# Swapping residues in a nanobody against molybdopterin adenylyltransferase

The target, molybdopterin adenylyltransferase: MVLTTGGTGPAKRDVTPDATLAVAHREMPGFGEQMRQVSLHFVPTAILSRQVGVIRHDSLILNLPGQPKAIKETLEGVKDEQGKVLVKGIFSAVPYCLQLLSEIYVETHAAICESFRPKSARREN

The starting nanobody, numbered sequentially rather than by an antibody scheme: QLQLVESGGGLVQAGGSMRLSCAASRNILDYVMGWHRQAPGKQRELVAKIGYKITEYADSVKGRFTISRDNTKNTVYLQMNSLKVEDTAVYYCAAEHYYYDESYWGQGTQVTVSS

Modelled complex:
């Protein structure tokens, strides 16, 4: 997993999402959508954020805001004064996403290892 | 540059009310705004902060203080009710940019609560 911080706004200097998309194999638009939902609790200008999540090879790449408190809120989400969840952070989904990427890789390796076993170790059908 | 100027401080009797204002030199749409206070010999502490849809208060002021903002006037307010002597402090307005690691502080306004 690769995390970037900052450079996600609409200004010409904010190139992090452009660079991230340039190396992406698959875009994960749900991550960008969820991160903006978190940010909308703090600032109305969150609609200007260009943050993305992508897959390159077997790695998840996520663009986080530059402000340390905003990073925490993006990952963990936001609760009200009574502790009720107002919006979930992206870490509600990141571990499962990484597990799916890892399980696909592990299954492929297991299948490769199985195919190289001697025939006497396989059942003939 | 963002400049912040507090006003409305002064002397008040315990149990009284006071309203602080913080005028910003430009729009505050990208900022989480807040009030902090520092009593003599104490560390500066968060009193309240306000974003677009969320507010947060220190436990010591919940139910007595209300933070609000008017983005069209670039102004933040702190309504302080049921004041106690322990609320005596210099109150600072703060602005934290949501996206960049930058923050700004006002010069502070003295609030003194007499018994």
């Amino acid at each position: 997993m690769v995390l970037t911080t900052g450079g996600t706004g609409p200004a010409k200097r904010d190139v992090t999402p452009d660079a991230t998309l340039a190396v992406a194999h698959r875009e994960m638009p749900g991550f960008g959508e969820q991160m903006r939902q978190v940010s909308l609790h703090f600032v109305p200008t969150a609609i200007l954020s260009r943050q993305v999540g992508v897959i390159r090879h077997d790695s998840l790449i996520l663009n986080l805001p530059g402000q340390p408190k905003a990073i925490k809120e993006t990952l963990e989400g936001v609760k009200d004064e009574q502790g009720k969840v107002l919006v979930k952070g992206i870490f509600s989904a990141v571990p499962y996403c990484l597990q799916l990427l890892s399980e696909i890789y592990v299954e492929t390796h297991a299948a490769i290892c199985e195919s190289f076993r001697p025939k006497s170790a396989r059942r003939e059908n | 540059q963002l400049q912040l100027v507090e006003s409305g401080g002064g002397l008040v009797q315990a149990g009284g009310s006071m309203r602080l204002s913080c005028a910003a030199s430009r729009n505050i749409l990208d900022y989480v705004m807040g009030w902090h206070r520092q009593a003599p010999g104490k560390q500066r502490e968060l009193v309240a902060k306000i974003g677009y849809k969320i507010t947060e208060y220190a436990d010591s002021v919940k139910g007595r203080f209300t933070i609000s903002r008017d983005n069209t006037k670039n102004t933040v307010y702190l309504q302080m009710n049921s004041l106690k002597v322990e609320d005596t402090a210099v109150y600072y307005c703060a602005a934290e940019h949501y996206y960049y690691d930058e923050s700004y502080w006002g010069q502070g306004t003295q609030v003194t609560v007499s018994s």

All structures here were computed, as was each verdict on whether a swap helped, hurt or left binding alone; nothing was measured.

## Step 1: Y52D + Y99G

Y52D + Y99G scored below the starting nanobody, which remained the parent sequence. In the binder's CDR2 loop, Asp52 kept tyrosine's backbone hydrogen bonds to target His41 and Phe42 but stopped packing against Phe42. In CDR3, Gly99 gave up Tyr99's contact with target Val43 and its backbone bonds to Gly66 and Gln67. Both swaps removed an aromatic ring, and either could have been costly.

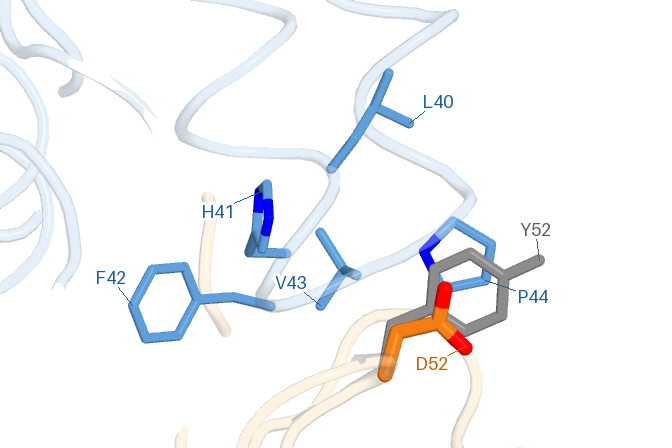
Y52D beside target His41, Phe42, Val43 and Pro44, with the old side chain gray, the new one orange and target residues blue. These views use one predicted model apiece and draw its polar contacts as dashes; a bond that most other predictions lack is treated as absent in the text.

## Step 2: I54L + H97D

With I54L + H97D, predicted binding was far worse, and the pair was dropped. Binder Ile54 had rested on target Phe42 and made a backbone bond to His41, while His97 only grazed target Gln67. The variant could not be placed reliably, leaving no new contacts to show whether the altered branching or the added negative charge was responsible.

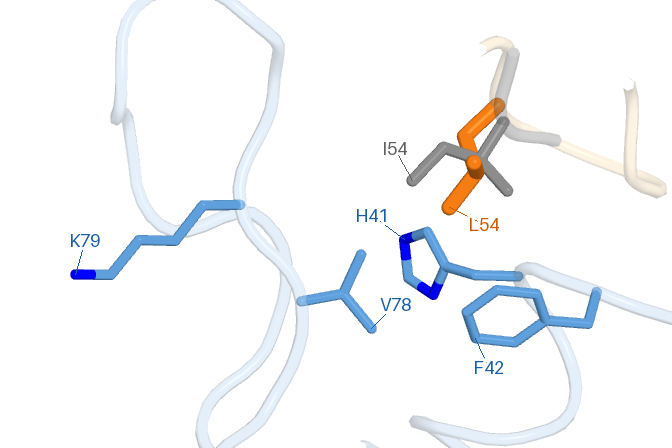
I54L near target His41, Phe42, Val78 and Lys79.

## Step 3: Y52N + D101P

Y52N + D101P scored above the parent sequence and replaced it. Binder Asn52 preserved tyrosine's backbone bonds and its packing against target Phe42, Val43 and Pro44, and added a hydrogen bond to the backbone of Leu40. Unlike a charged aspartate, asparagine's side chain can donate such a bond, which may explain the fit.

Pro101, like the aspartate before it, hardly met the target. Nearby, binder Tyr100 gained a backbone bond to target Gln67 as Tyr99 lost one.

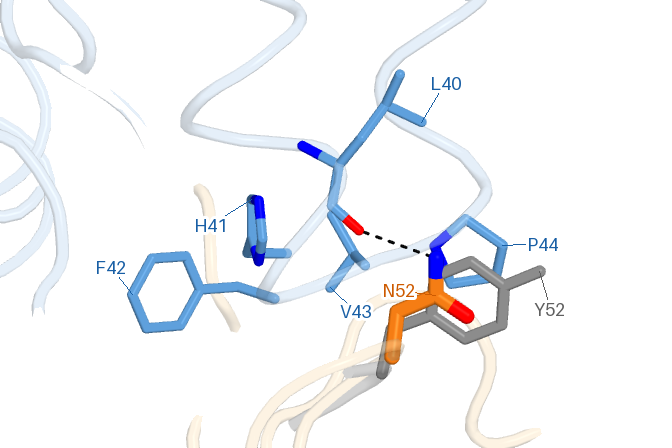
Y52N alongside the target stretch from Leu40 to Pro44.

## Step 4: G51F + N52L

G51F + N52L came in far below the new parent sequence and was discarded. No trustworthy model of the complex emerged. Leucine could not supply binder Asn52's side-chain bond to target Leu40, and phenylalanine put a large ring where Gly51 had sat just off target His41 and Phe42. Lost hydrogen bonding and crowding were both plausible causes.

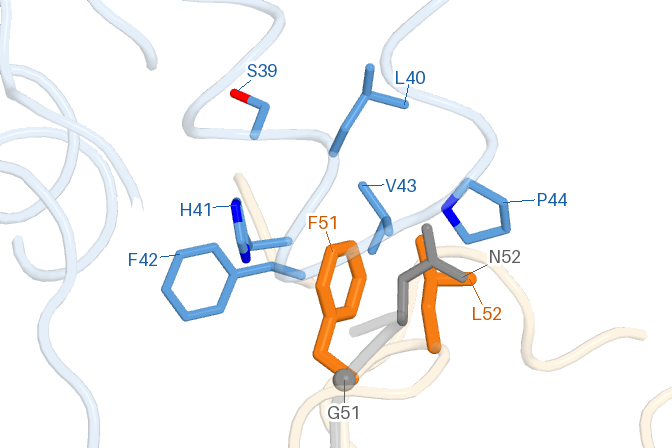
N52L and G51F laid onto the earlier design's pose, beside target Ser39 through Pro44.

## Step 5: Y99W + P101Q

The variant carrying Y99W + P101Q was predicted to bind better and became the parent sequence. Where binder Tyr99 had packed only against target Val43, Trp99 also reached Thr8, Gly9, Pro10, Ala46 and Ser49, and hydrogen-bonded to Thr45. The broad indole ring, with its own hydrogen-bond donor, seemed to fill this partly polar site more fully.

Binder Gln101 also settled against target Gln67, and Leu29 against target Pro44, so the gain may have been shared.

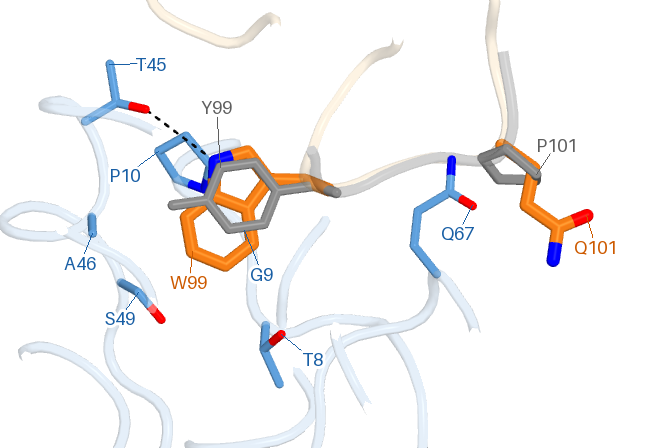
Y99W and P101Q with target Thr8, Pro10, Thr45, Ala46, Ser49 and Gln67.

## Step 6: D30A + K49E

Predicted binding worsened with D30A + K49E, and neither swap was kept. Binder Lys49 had sat near the equally positive target Lys69, and Glu49 turned that pairing into a salt bridge. But Ala30 lost Asp30's hydrogen bond and packing with target Thr45, and binder Tyr57 lost a backbone bond to target Glu81. The losses apparently outweighed any benefit from the matched charges.

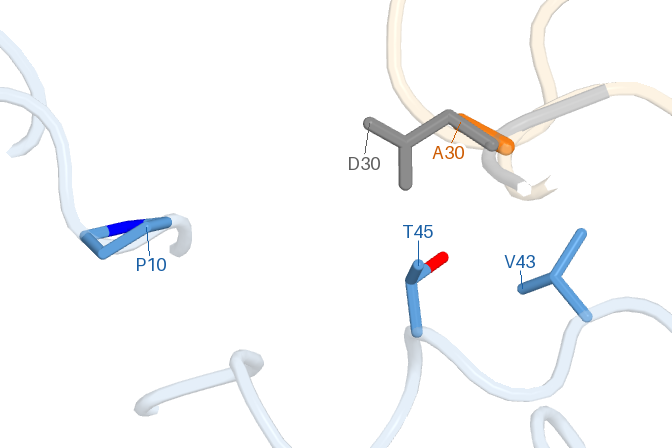
D30A near target Pro10, Val43 and Thr45.

## Step 7: K53R + Q101D

K53R + Q101D scored level with the parent sequence, which stayed in place. Binder Arg53 retained lysine's packing and backbone bond with target His41 and additionally touched Leu40. Asp101 leaned on target Pro68 where glutamine had leaned on Gln67. New hydrogen bonds from binder Trp99 and Tyr100 to target Gly66 and Arg13, respectively, brought no net benefit.

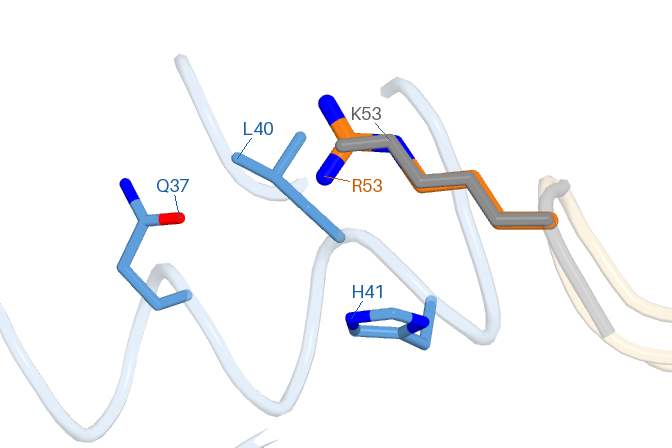
K53R beside target Gln37, Leu40 and His41.

## Step 8: K53R + Q101Y

K53R + Q101Y left predicted binding essentially unchanged and was not adopted. Binder Arg53 repeated its contacts with target Leu40 and His41, while Tyr101 merely brushed Gln67. With arginine common to both steps, aspartate and tyrosine had fared alike at position 101, suggesting that the target asked little of that side chain.

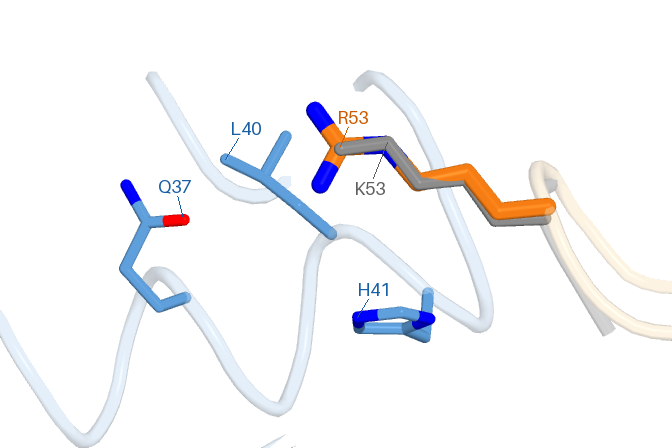
K53R with target Gln37, Leu40 and His41 around it.

## Step 9: Y31F + H97T

Y31F + H97T was predicted to bind far worse, so the parent sequence stood. Binder Tyr31 had only skimmed target Phe42 and Val43, and His97 had made a backbone hydrogen bond to target Gln67. The variant had no dependable bound arrangement, and those modest contacts did not explain so large a drop.

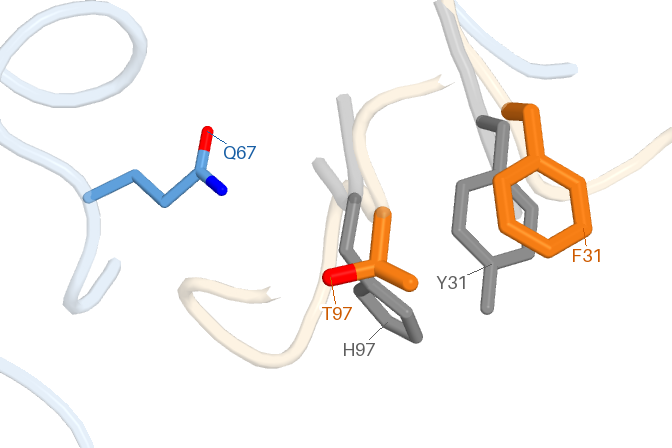
H97T and Y31F, shown with target Gln67.

## Step 10: L29R + Y98L

L29R + Y98L fell far below the parent sequence and was set aside. Its position on the target was uncertain. Binder Tyr98 had nestled among target Ser39, Phe42, Val43 and Ala70 while hydrogen-bonding to Ser39, and leucine offered neither its flat ring nor its hydroxyl. Arg29 also introduced a charge where Leu29 had lain against target Pro44, so the blame could not be assigned to one swap.

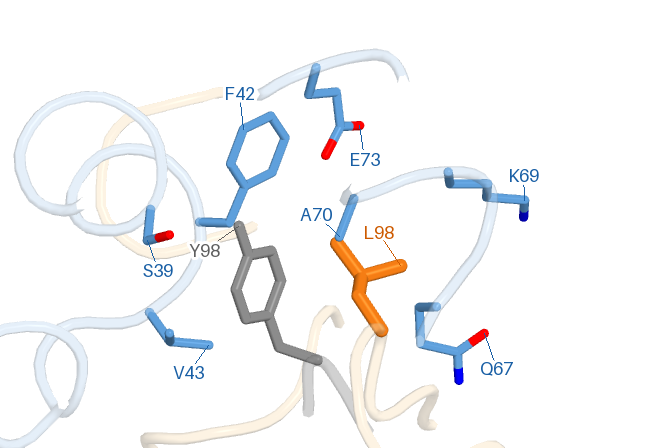
Y98L laid onto the earlier design's pose, among target Ser39, Phe42, Val43 and Ala70.

## Step 11: Y57H + Y100I

Y57H + Y100I scored above the parent sequence, and both swaps were carried forward. Binder His57 kept tyrosine's backbone bond to target Glu81 and added another hydrogen bond and packing there, a reasonable role for an imidazole beside a carboxylate.

Ile100 surrendered Tyr100's contacts with target Arg13 and Asp14 and its bond to Gln67, which evidently were dispensable. Meanwhile, binder Trp99 traded target Thr8, Gly9 and Pro10 for Pro65 and a backbone bond to Gln67. Either region could have supplied the improvement.

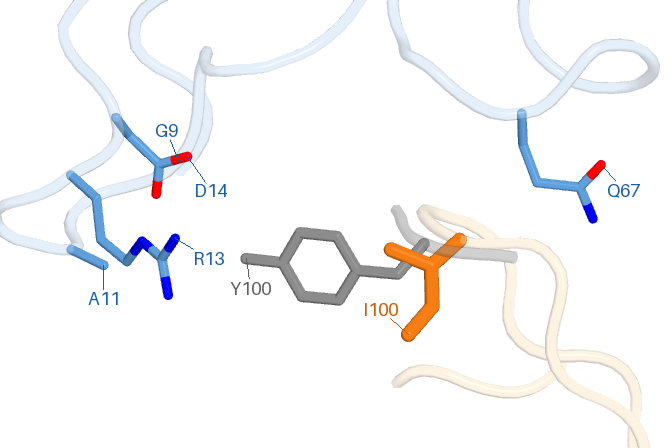
Y100I near target Arg13, Asp14 and Gln67.

## Step 12: E56N + Y98N

Far worse predicted binding followed E56N + Y98N, and the pair was dropped. Of binder Tyr98's contacts, Asn98 retained only target Phe42. Binder Leu29 also left target Pro44, Asp30 lost its bond to Thr45, and Trp99 came off Val43. Position 56 remained at the fringe of target Glu81 either way, making the missing ring the likelier cause.

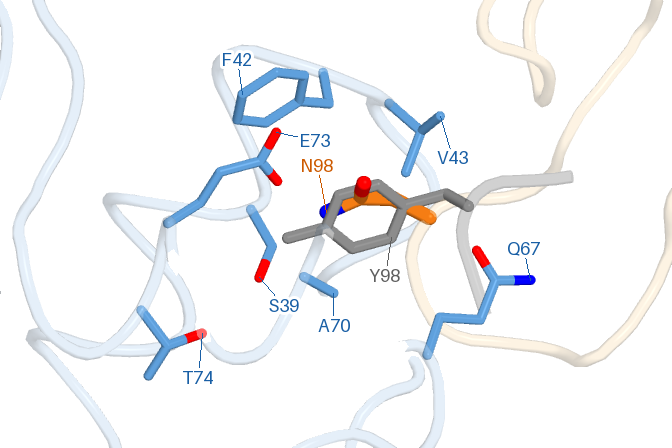
Y98N among target Ser39, Phe42, Val43 and Ala70.

## Step 13: K53L + I100R

K53L + I100R scored about the same as the parent sequence, which was retained. Binder Leu53 reproduced lysine's packing and backbone bond with target His41, as expected if the main chain did most of the work. Arg100 replaced a barely engaged isoleucine with a positive charge near target Arg13, without an evident net penalty.

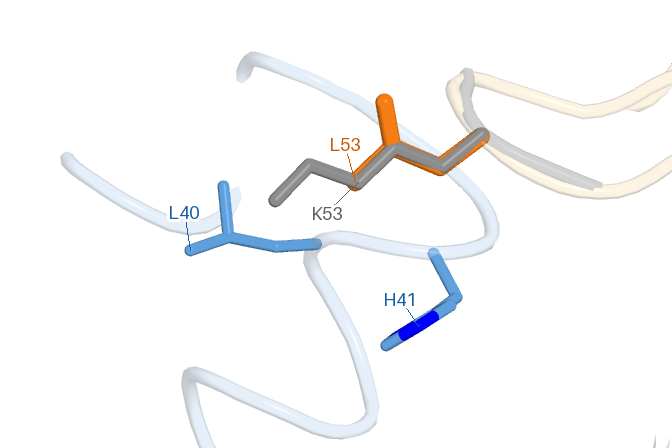
K53L next to target Leu40 and His41.

## Step 14: L29I + Y98M

The L29I + Y98M variant scored far below the parent sequence and went no further. It yielded no reliable complex. Isoleucine was a mild change to binder Leu29, the partner of target Pro44, whereas flexible methionine lacked the ring and hydroxyl that Tyr98 had presented around target Ser39. Three different replacements of Tyr98 had now accompanied large drops, although each came with a second swap.

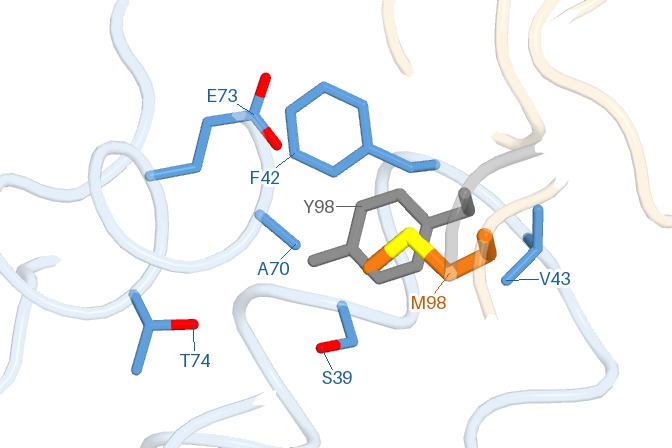
Y98M with target Ser39, Phe42, Val43 and Ala70.

## Step 15: V32Y + E56D

V32Y + E56D was predicted to bind worse and was not kept. Binder Tyr32 packed against target Phe42 just as valine had, gaining no new partner for its extra bulk. Asp56 brought a negative charge close to target Glu81, which Glu56 had scarcely touched. Repulsion, crowding or both may have mattered.

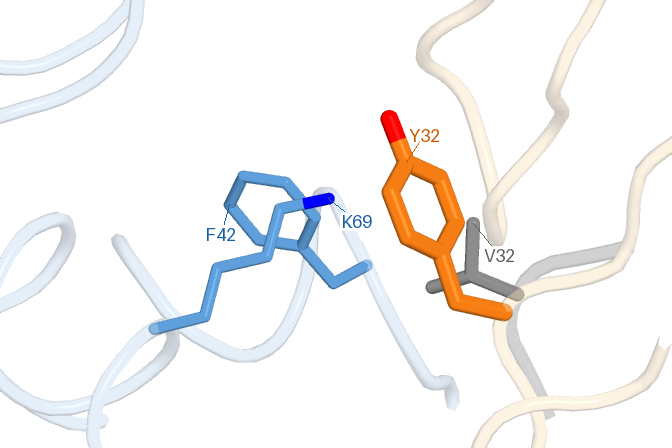
V32Y beside target Phe42 and Lys69.

## Step 16: D30Y + I100Y

D30Y + I100Y landed below the parent sequence, leaving it unchanged. Restoring binder Tyr100 recovered contacts with target Arg13, Asp14 and Gln67 and added a bond to the backbone of Ala11. However, Tyr30 touched target Thr45 without Asp30's hydrogen bond, and binder Trp99 lost its own bond to Thr45, although Leu29 gained one. As in step 6, removing Asp30 coincided with a decline despite attractive contacts elsewhere.

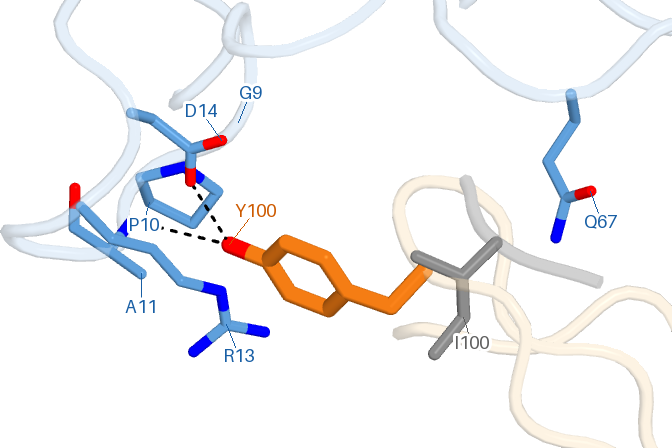
I100Y near target Ala11, Arg13, Asp14 and Gln67.

## Step 17: E96D + W99Q

With E96D + W99Q, the design scored far below the parent sequence and was discarded. The shorter binder Asp96 kept the salt bridge to target Lys69 but lost glutamate's packing. Gln99 made backbone bonds to target Gly66 and Gln67, yet lacked tryptophan's contacts with Val43, Ala46, Pro65 and Thr45. Polar links alone seemed unable to replace that buried surface.

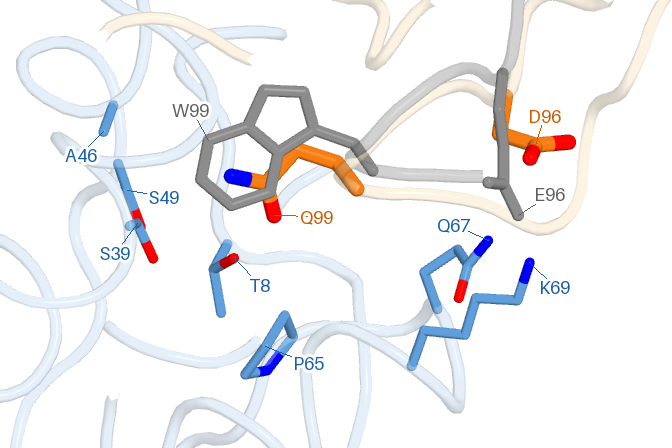
W99Q and E96D with target Ala46, Pro65, Gln67 and Lys69.

## Step 18: K53M + E56S

Predicted binding held steady with K53M + E56S, so the parent sequence remained. Binder Met53 kept lysine's contacts with target His41 and reached Leu40, while Ser56 sat more snugly on target Glu81. Lysine, arginine, leucine and methionine had all supported the same backbone bond at position 53.

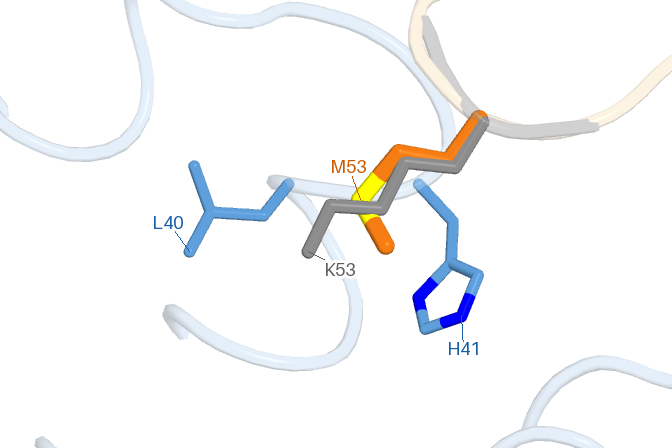
K53M beside target Leu40 and His41.

## Step 19: L29T + T55I

L29T + T55I scored below the parent sequence and was dropped. Binder Thr29 still met target Pro44, and position 55 stayed marginal to Glu81. Farther away, binder Trp99 lost target Pro65 and its bond to Gln67, and Gln101 lost Pro68. Contacts at the swapped sites themselves did not explain the decline.

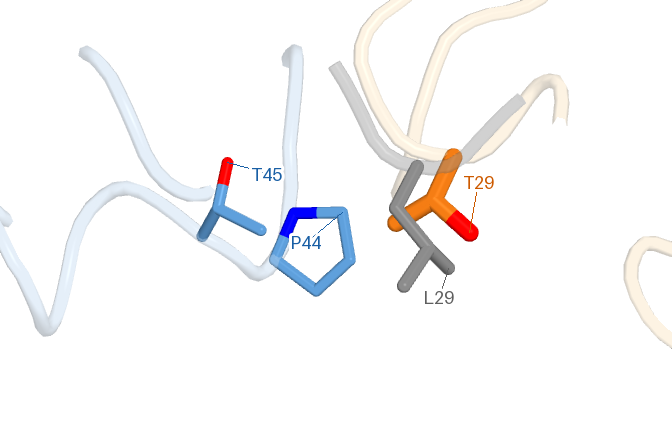
L29T next to target Pro44 and Thr45.

## The final design: Y52N + Y57H + Y99W + Y100I + D101Q

The best design was the one from step 11, which built on steps 3 and 5. It was predicted to bind far better than the starting nanobody, with a confidently modelled interface.

Its sequence: QLQLVESGGGLVQAGGSMRLSCAASRNILDYVMGWHRQAPGKQRELVAKIGNKITEHADSVKGRFTISRDNTKNTVYLQMNSLKVEDTAVYYCAAEHYWIQESYWGQGTQVTVSS

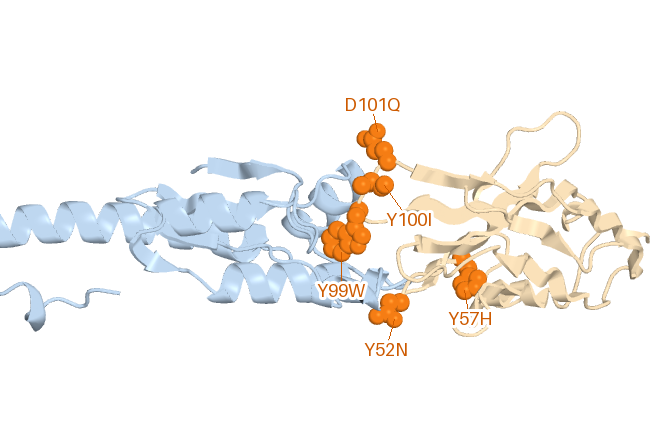
The whole final complex, with the target pale blue, the binder pale orange and side chains that differ from the start as orange spheres.

## What this target wants from a binder

The predictions favored a binder that gripped the target's Ser39 to Ala46 stretch with all three CDR loops. In CDR3, that meant large aromatics able to hydrogen-bond: Tyr98 against target Ser39, Phe42, Val43 and Ala70, and Trp99 against Val43, Thr45, Ala46 and Pro65. In CDR2, positions 52 to 54 bonded to the backbone of target His41, with Asn52 adding a compact amide for Leu40. In CDR1, hydrophobic Leu29 and Val32 covered target Pro44 and Phe42, while Asp30 hydrogen-bonded to Thr45.

Around that core, the favored design paired acidic binder Glu96 with target Lys69, and hydrogen-bonding binder His57 with target Glu81. Binder positions 53, 100 and 101 appeared to accept varied side chains.

Because swaps came in pairs, these preferences remained inferences. The predictions went against variants that removed the ring at binder position 98 or 99, gave up Asp30's hydrogen bond, put bulky hydrophobic residues at 51 and 52 together, or moved an acid close to target Glu81. Both variants that replaced binder His97 also scored far lower, so it was safest left alone.